# Exploring a minibinder's interface with a histidine kinase

The starting design is a 79-residue minibinder that lays two helices against a histidine kinase from Pseudomonadaceae.

Target sequence: MASALRLNTLLNRQFQPDDRLLDTLRNELKLLDGLCRTLGVSELSSFVDTTALELQAAVAMLDDEAKKAVPEPDPQTGQIWGIEDVSWQPVAAGMSTLEALQHHLRKSPHSGLNSNKVRDLLEELDYCISTLAPLETEGAQFHLAVDESGQR

Starting design: MTFDDLKNPEDMEKFLMNVLHRMAKRAKSREELERYLEFVRKLLDKLYKRFKKERGPDDRELEKVVERIEKAFEEALSS

The predicted pose of the binder on its target:
């Protein structure tokens, strides 16, 4: 099963999805949560939201006739869920976890991760940090959505 | 997530209750609530047929799960 995480942000009640698929963070999530616990920061999985995936799966279960019962898209999100239906976390809290993971992975060898995997994790962490850092002072919120669109 | 990811009536219950509660929270009028719960009812019908076929006609666990979901429908409509 191919799945990834996708970074979503909320600033001034404006929902912003992101196109980058973070598949290595998704695949190593359990290991990264363990590192978070060791480092004394919030687990990466505490920022994950499954709402969109669950509702997408619900719609996919219905044949075309039954899909007529599917709710209209929310104007703010374009989805059958609204911004208040999903979890949002302060960017500052996420930055603490992401930066701790980045710093640790740059400095320490890991027996459970080969060098290619570490490189991929660092690229994805750098992407998240670069995207979120300018939003931190703006009071933005974020979550990591589970995305299985690559399974089509 | 697919049908196959829901392996037992407990999985079905968690999934449907989660969807039901999100739809009830989203609804801003009685009319929207009824439409959104119709969506959840169609999901329940589909999953019930699947589990009934797989588990046989006298599965107490499945029927208790359906009963709890039906009560949740009634509670949502009574609010």
């Amino acid at each position: 099963m191919a799945s990834a995480l996708r970074l979503n942000t909320l600033l001034n009640r404006q929902f912003q999805p992101d196109d980058r698929l973070l598949d290595t963070l998704r695949n190593e999530l359990k290991l990264l949560d363990g590192l978070c616990r060791t480092l004394g920061v919030s687990e990466l999985s505490s920022f994950v939201d499954t709402t969109a995936l669950e509702l997408q799966a619900a719609v996919a279960m219905l044949d075309d006739e039954a899909k007529k019962a599917v709710p209209e898209p929310d104007p703010q999100t374009g989805q059958i869920w609204g911004i208040e239906d999903v979890s949002w976390q302060p960017v500052a809290a996420g930055m603490s976890t992401l930066e701790a993971l980045q710093h640790h992975l740059r400095k320490s060898p890991h027996s459970g991760l080969n060098s290619n995997k570490v490189r991929d994790l660092l690229e994805e962490l750098d992407y998240c940090i670069s995207t979120l850092a300018p939003l931190e002072t703006e009071g933005a919120q974020f979550h990591l959505a589970v995305d299985e669109s690559g399974q089509r | 997530m697919t049908f196959d990811d829901l392996k037992n009536p407990e999985d079905m219950e968690k999934f449907l209750m989660n969807v039901l509660h999100r739809m009830a929270k989203r609804a801003k009028s009685r009319e929207e609530l009824e439409r959104y719960l119709e969506f959840v009812r169609k999901l329940l019908d589909k999953l019930y047929k699947r589990f009934k076929k797989e588990r046989g006609p006298d599965d107490r666990e499945l029927e208790k799960v359906v009963e709890r979901i039906e009560k949740a429908f009634e509670e949502a409509l009574s609010s």

The binder's Phe15, Val19 and Met23 in helix 1, and Phe39 and Leu43 in helix 2, cover a largely nonpolar target surface running from Leu55 to Pro71. Binder arginines 22, 26 and 35 make polar contacts around it.

All structures and outcomes here are computed by prediction, not measured. Each step mutates the current lead, meaning the best design so far, and is compared with it.

## Arginine 35 to phenylalanine, tyrosine 36 to phenylalanine

Do Phe35 and Phe36 make this a weaker binder? Yes, it is predicted to be weaker, and the starting design stays. In helix 2, Arg35 forms a salt bridge with target Glu72, and Tyr36 rests against target Pro71. The variant cannot be placed reliably. Losing the charge pair may matter, but so may losing the tyrosine hydroxyl.

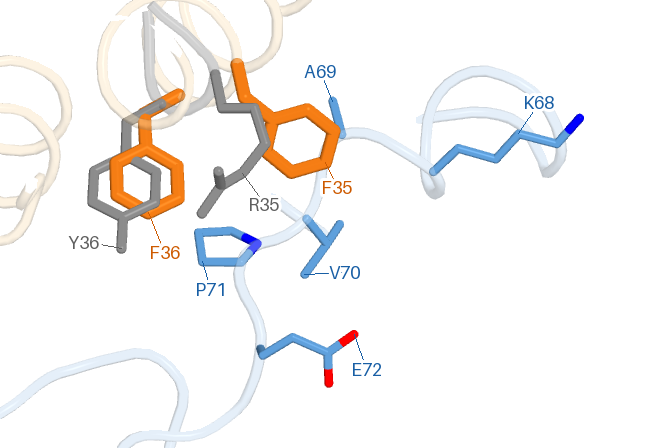
Arginine 35 and tyrosine 36 to phenylalanine near target Pro71 and Glu72, with old side chains gray, new ones orange and target residues blue. Throughout, dashed lines are the polar contacts of just the one model drawn; the text goes by what most predictions agree on, which may be fewer bonds.

## Leucine 6 to phenylalanine, phenylalanine 39 to lysine

Assume Phe6 and Lys39 are introduced: is binding predicted to drop? Yes, it drops, and the variant's position is uncertain. Loop residue Leu6 only grazes target Met61, whereas Phe39 nestles among target Val59, Leu62, Ala69, Val70 and Pro71. Burying a charge there is the likelier problem.

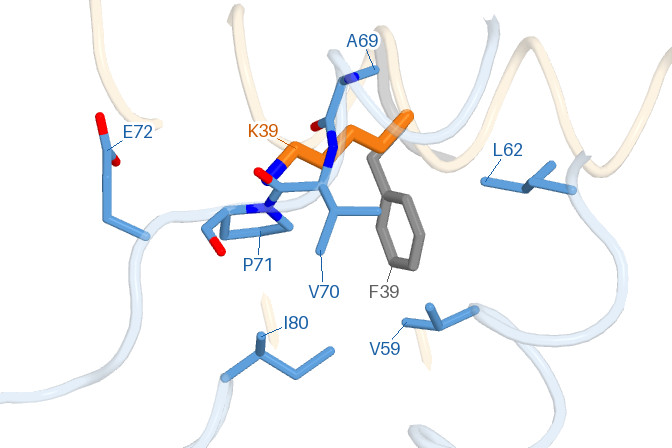
Phenylalanine 39 to lysine, overlaid on the earlier pose, near target Val59, Leu62 and Val70.

## Methionine 1 to asparagine, phenylalanine 15 to isoleucine

Are Asn1 and Ile15 expected to enhance or reduce affinity? They are expected to reduce it, and no dependable binding arrangement emerges. Met1 touches target Ala57, and Phe15 covers target Ala58 and Met61. Both replacements offer less nonpolar surface, which may loosen this end of the interface.

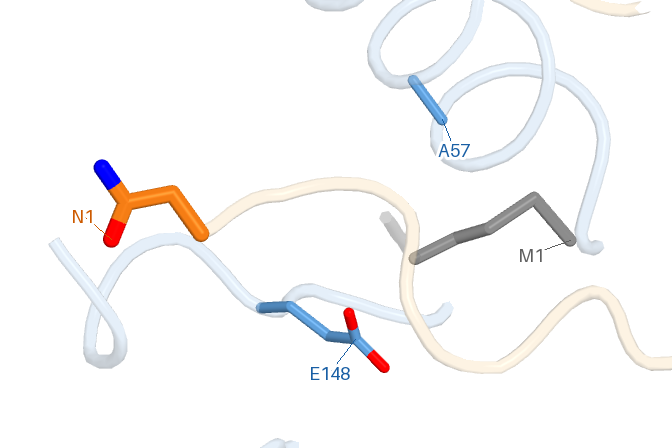
Methionine 1 to asparagine, overlaid on the earlier pose, near target Ala57 and Glu148.

## Methionine 23 to phenylalanine, tyrosine 36 to phenylalanine

With Phe23 and Phe36, does the binder hold the target any differently? Yes, its predicted hold weakens. Met23 normally meets target Leu55, and Tyr36 meets target Pro71. Without a trustworthy model of this complex, contacts cannot show which mutation is responsible.

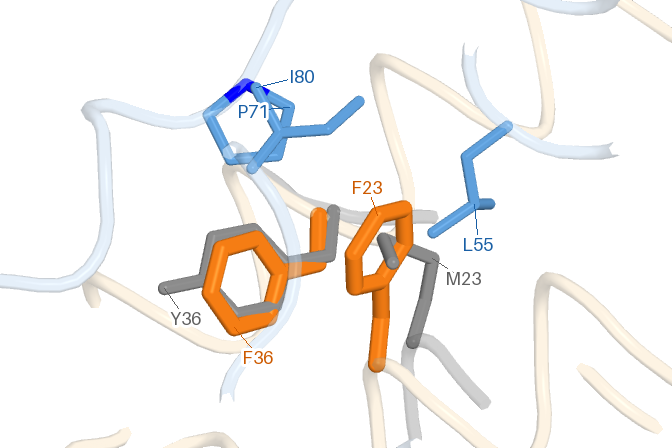
Methionine 23 and tyrosine 36 to phenylalanine, near target Leu55, Pro71 and Ile80.

## Arginine 22 to valine, lysine 42 to glutamate

Will the target be bound less tightly with Val22 and Glu42? No, far more tightly in the prediction, and this becomes the current lead. Arg22's hydrogen bonds to target Thr51 and Asp85 and its salt bridge with target Glu54 give way to a simple contact between valine and Asp85. Position 42 keeps target Ala66 and trades Ala69 for Leu62.

Meanwhile, binder Arg26 gains a salt bridge with target Asp74 and a contact with Trp81. A compact residue at 22 may let helix 1 settle better, though neither mutation is tested alone.

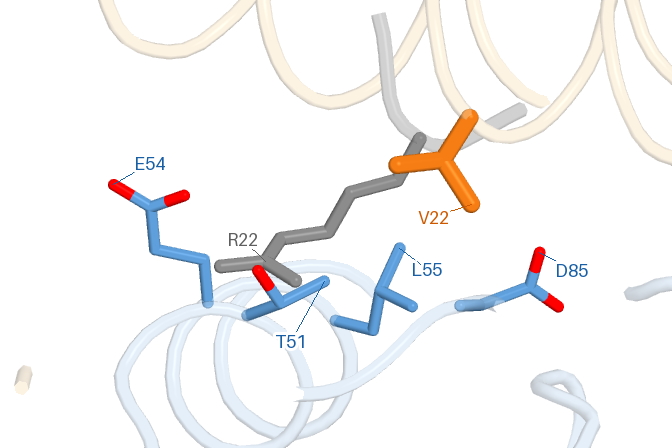
Arginine 22 to valine, near target Thr51, Glu54, Leu55 and Asp85.

## Leucine 6 to methionine, phenylalanine 15 to aspartate

Do Met6 and Asp15 weaken the binder? Yes, the modelled loss is large. Position 6 gives up only a faint touch on target Met61. Asp15, however, abandons the ring's contacts with target Ala58 and Met61 and puts a negative charge beside target Glu54. Lost packing and repulsion probably combine.

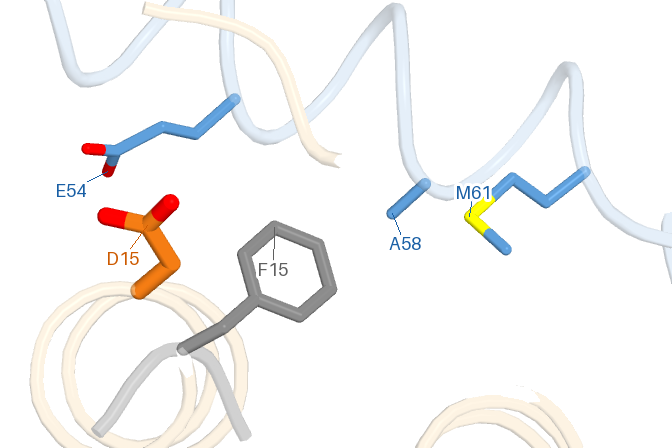
Phenylalanine 15 to aspartate, near target Glu54, Ala58 and Met61.

## Valine 22 to alanine, glutamate 32 to glutamine

Suppose Ala22 and Gln32 go in: is binding predicted to fall? Yes, sharply. Alanine still touches target Asp85, and neither residue at 32 has a lasting contact with the target. Alanine may fill too little space, but the contacts do not explain this result.

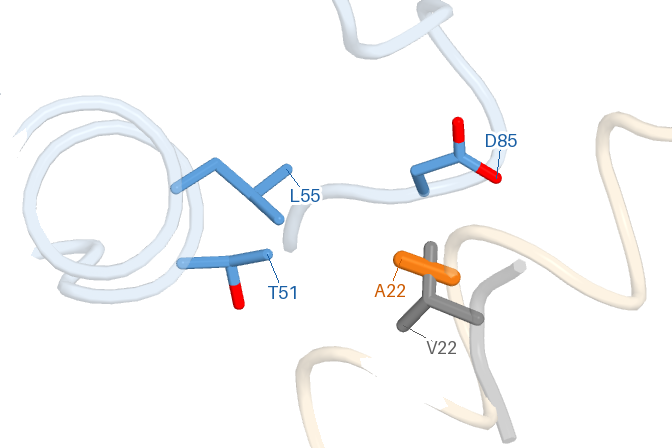
Valine 22 to alanine, near target Thr51, Leu55 and Asp85.

## Threonine 2 to glycine, arginine 26 to tryptophan

Should Gly2 and Trp26 raise or lower affinity? They are expected to lower it greatly. Position 2 loses a marginal contact with target Met61. Arg26 forms salt bridges with target Asp74 and Asp85 and a hydrogen bond to the Ile80 backbone. Tryptophan instead lies against target Leu55, Val59, Pro71 and Ile80, and the binder shifts. The new nonpolar contacts apparently cannot replace the charged anchor.

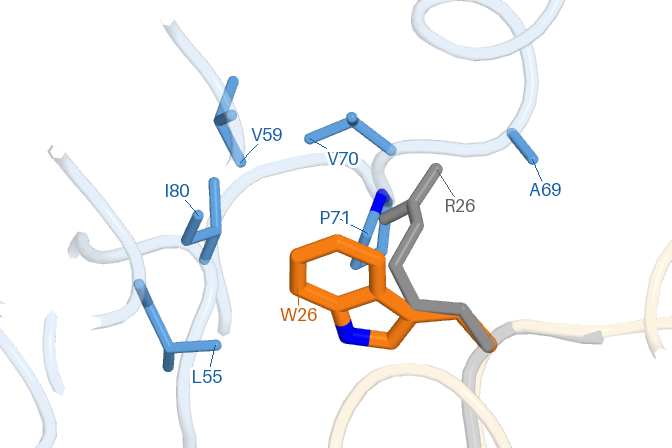
Arginine 26 to tryptophan, with the old binder overlaid on the new pose, near target Leu55, Val59, Pro71 and Ile80.

## Threonine 2 to glutamate, arginine 26 to asparagine

Do Glu2 and Asn26 change the binder's grip? Yes, the computed grip is far weaker. Glu2 stays clear of the target, and the short, neutral Asn26 merely brushes target Asp85. Binder Lys25 picks up a salt bridge with Asp85, seemingly too little to replace those of arginine.

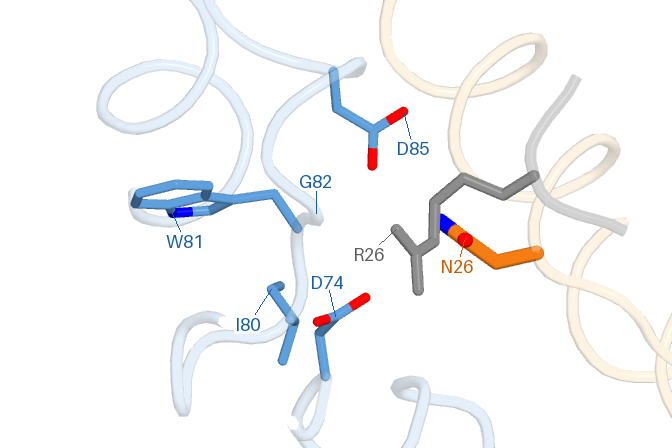
Arginine 26 to asparagine, near target Asp74, Trp81 and Asp85.

## Glutamate 42 to glutamine, leucine 43 to lysine

Is the target bound less tightly with Gln42 and Lys43? Yes, much less tightly by prediction, with no reliable placement. Glutamine is similar in shape to Glu42, which touches target Leu62 and Ala66. Leu43 sits against target Ala58, Met61 and Leu62, so a charge in that greasy patch is the stronger suspect.

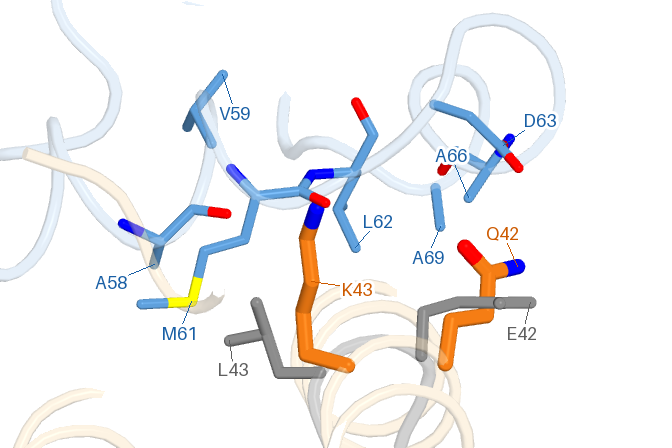
Leucine 43 to lysine and glutamate 42 to glutamine, overlaid on the earlier pose, near target Ala58, Met61, Leu62 and Ala66.

## Histidine 21 to arginine, glutamate 42 to lysine

Do Arg21 and Lys42 make a weaker binder? No, a stronger one in the model, and it becomes the current lead. His21 has no persistent target contact, while the longer arginine hydrogen-bonds to the backbone of target Asp85. The restored Lys42 keeps target Leu62 but loses Ala66.

Binder Asn18 also gains a hydrogen bond to target Thr51, and Val19 and Val22 reach target Ala58 and Leu55, respectively. Better seating of helix 1 may explain the gain. Glutamate at 42 is evidently dispensable.

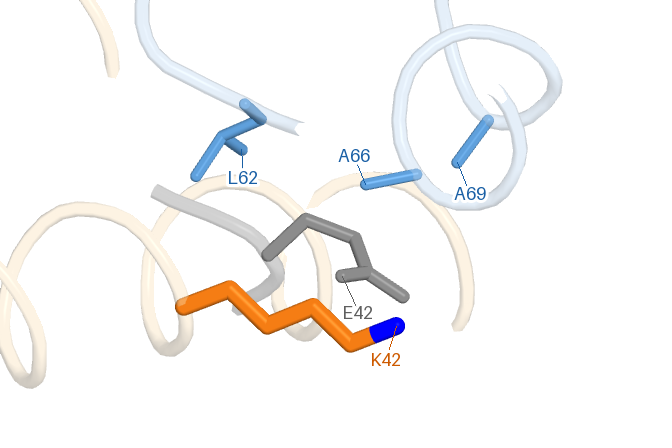
Glutamate 42 to lysine, near target Leu62, Ala66 and Ala69.

## Phenylalanine 3 to glutamate, methionine 23 to phenylalanine

Assume Glu3 and Phe23 are introduced: is binding predicted to drop? No, it rises, and this is now the current lead. Position 3 touches target Met61 either way. Met23 by now contacts target Val70 and Pro71, and phenylalanine extends this to Leu55 and Ile80, plausibly filling the nonpolar hollow better. Phe23 fared worse earlier alongside Phe36, so its partner mutation or the surrounding design seems to matter.

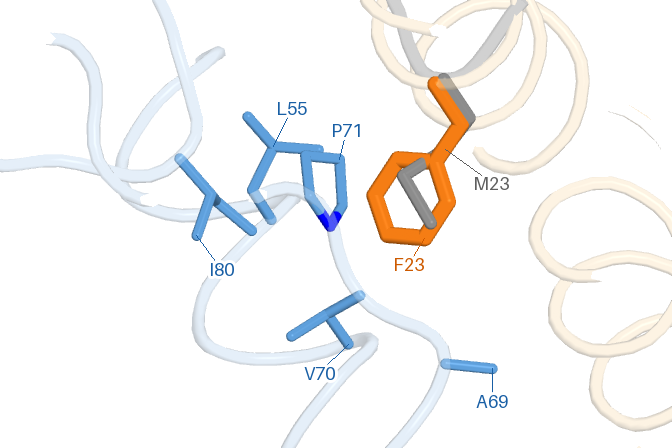
Methionine 23 to phenylalanine, near target Leu55, Val70, Pro71 and Ile80.

## Arginine 26 to lysine, tyrosine 36 to phenylalanine

Are Lys26 and Phe36 expected to enhance or reduce affinity? They are expected to reduce it. Lysine keeps the salt bridge with target Asp74 but misses Asp85, which arginine's broader charged tip also reaches. Phe36 retains tyrosine's contacts with target Ala69, Val70 and Pro71. The lost bridge is the visible cost, although every variant carrying Phe36 has also fallen behind.

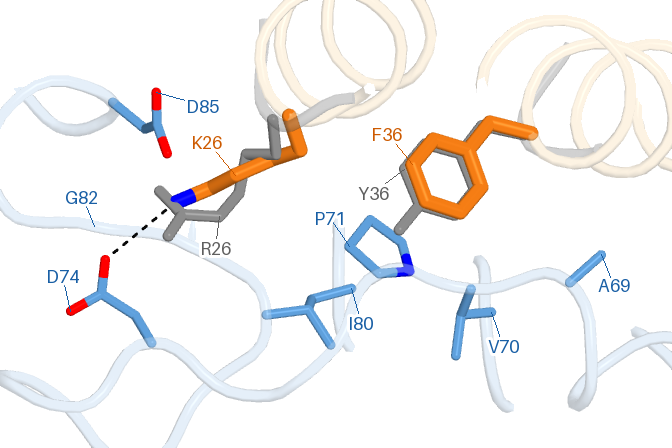
Arginine 26 to lysine and tyrosine 36 to phenylalanine, near target Pro71, Asp74 and Asp85.

## Methionine 1 to phenylalanine, glutamate 3 to arginine

With Phe1 and Arg3, does the binder hold on differently? Yes, it is predicted to lose some hold. Phe1 keeps methionine's contacts with target Leu53, Glu54 and Ala57, along with its backbone hydrogen bond to Glu148, and adds Met61. Arg3 loses Met61. This small exchange in the terminal loop does not clearly explain the decline.

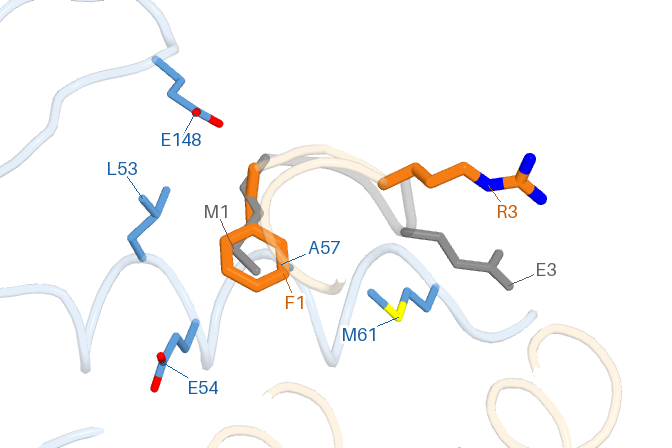
Methionine 1 to phenylalanine and glutamate 3 to arginine, near target Leu53, Ala57 and Met61.

## Glutamate 3 to isoleucine, phenylalanine 15 to arginine

Will Ile3 and Arg15 leave the target less tightly bound? Yes, far less in the prediction. Ile3 adds target Ala58 to its Met61 contact. Arg15 forms a salt bridge with target Glu54 but leaves Ala57, Ala58 and Met61, and binder Met1 loses contacts too. Even a complementary charge seems a poor substitute for the ring.

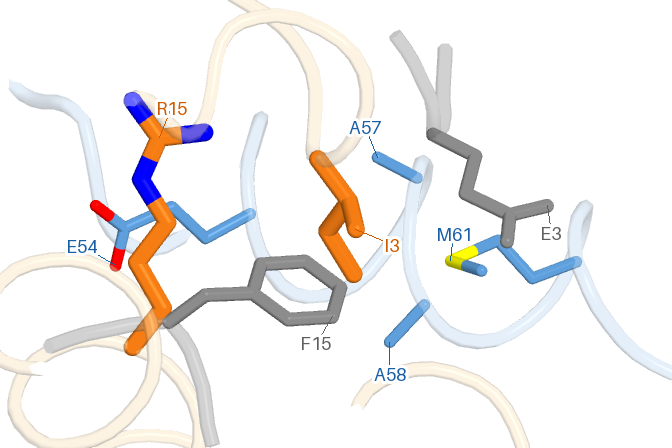
Phenylalanine 15 to arginine and glutamate 3 to isoleucine, near target Glu54, Ala58 and Met61.

## Leucine 6 to lysine, leucine 43 to tyrosine

Do Lys6 and Tyr43 weaken the binder? Yes, its predicted binding is much weaker. Lys6 drops leucine's glancing contact with target Met61. Tyr43 keeps target Ala58 and Met61 but loses Leu62, while binder Met1 slips from Glu54, Ala57 and Glu148. The ring may be too bulky for a site that suits leucine.

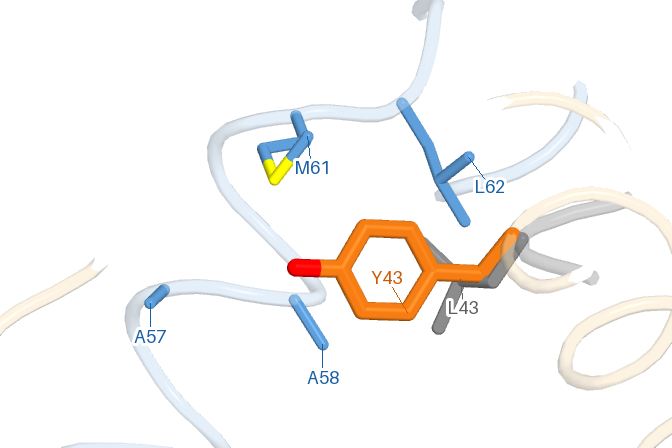
Leucine 43 to tyrosine, near target Ala58, Met61 and Leu62.

## Phenylalanine 23 to serine, arginine 26 to isoleucine

Suppose Ser23 and Ile26 go in: is binding predicted to fall? Yes, steeply. Serine vacates the hollow between target Leu55, Val70, Pro71 and Ile80. Isoleucine keeps only target Pro71 and cannot form salt bridges with Asp74 or Asp85. Either loss could be costly.

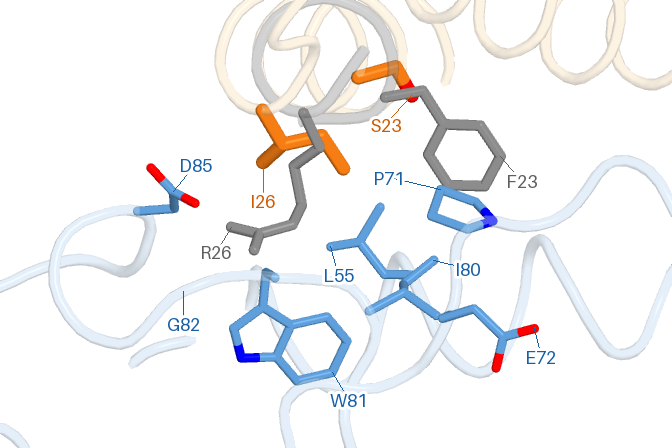
Arginine 26 to isoleucine and phenylalanine 23 to serine, near target Leu55, Pro71, Ile80 and Asp85.

## Valine 22 to methionine, lysine 42 to isoleucine

Should Met22 and Ile42 raise or lower affinity? They are expected to lower it greatly. Ile42 keeps target Leu62 and adds Ala66. Met22 keeps target Leu55 and Asp85 but trades Trp81 for Thr51, and the hydrogen bonds from binder Asn18 to Thr51 and Arg21 to Asp85 disappear. The longer side chain may unseat helix 1.

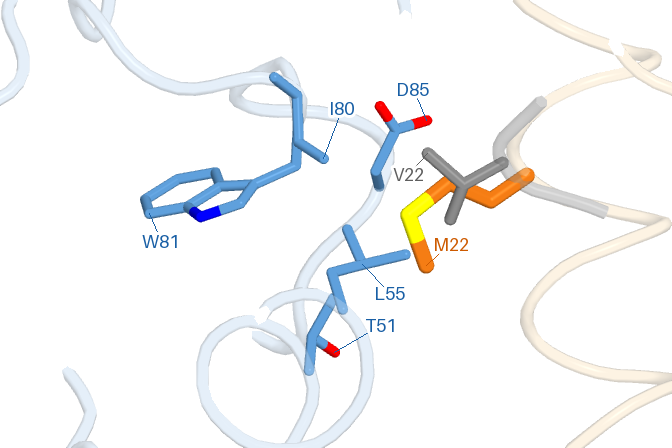
Valine 22 to methionine, near target Thr51, Leu55, Trp81 and Asp85.

## What this target wants from a binder

The best design carries phenylalanine 3 to glutamate, histidine 21 to arginine, arginine 22 to valine and methionine 23 to phenylalanine, with Lys42 restored. It is predicted to bind far better than the starting design, through a confidently modelled interface.

Final design: MTEDDLKNPEDMEKFLMNVLRVFAKRAKSREELERYLEFVRKLLDKLYKRFKKERGPDDRELEKVVERIEKAFEEALSS

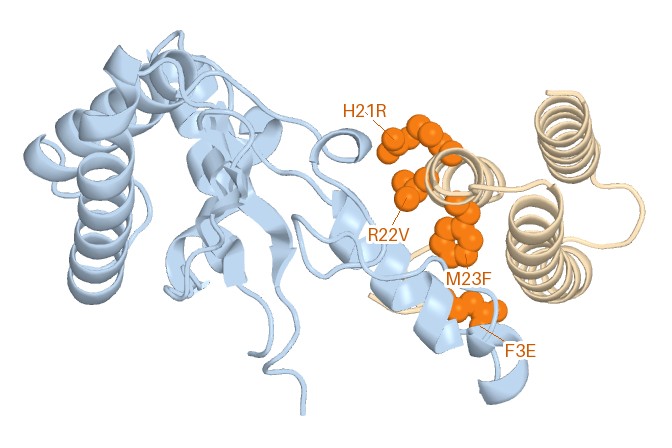
The final complex, with the target pale blue, the binder pale orange and side chains that differ from the start as orange spheres.

Because mutations come in pairs, preferences at single positions remain inferences. The predictions favor a nonpolar core: binder Phe15 over target Ala57, Ala58 and Met61, Phe23 between Leu55 and Ile80, Phe39 against Val59, Leu62 and Val70, and Leu43 against Met61 and Leu62. At binder position 22, valine fares better than variants with either smaller or longer side chains.

Around that core, they favor binder Arg26 bridging target Asp74 and Asp85, Arg21 reaching the Asp85 backbone, and Tyr36 left in place beside Pro71. They disfavor charges at binder positions 15, 39 and 43, a bulky ring at 43, and giving up arginine at 26, even for lysine.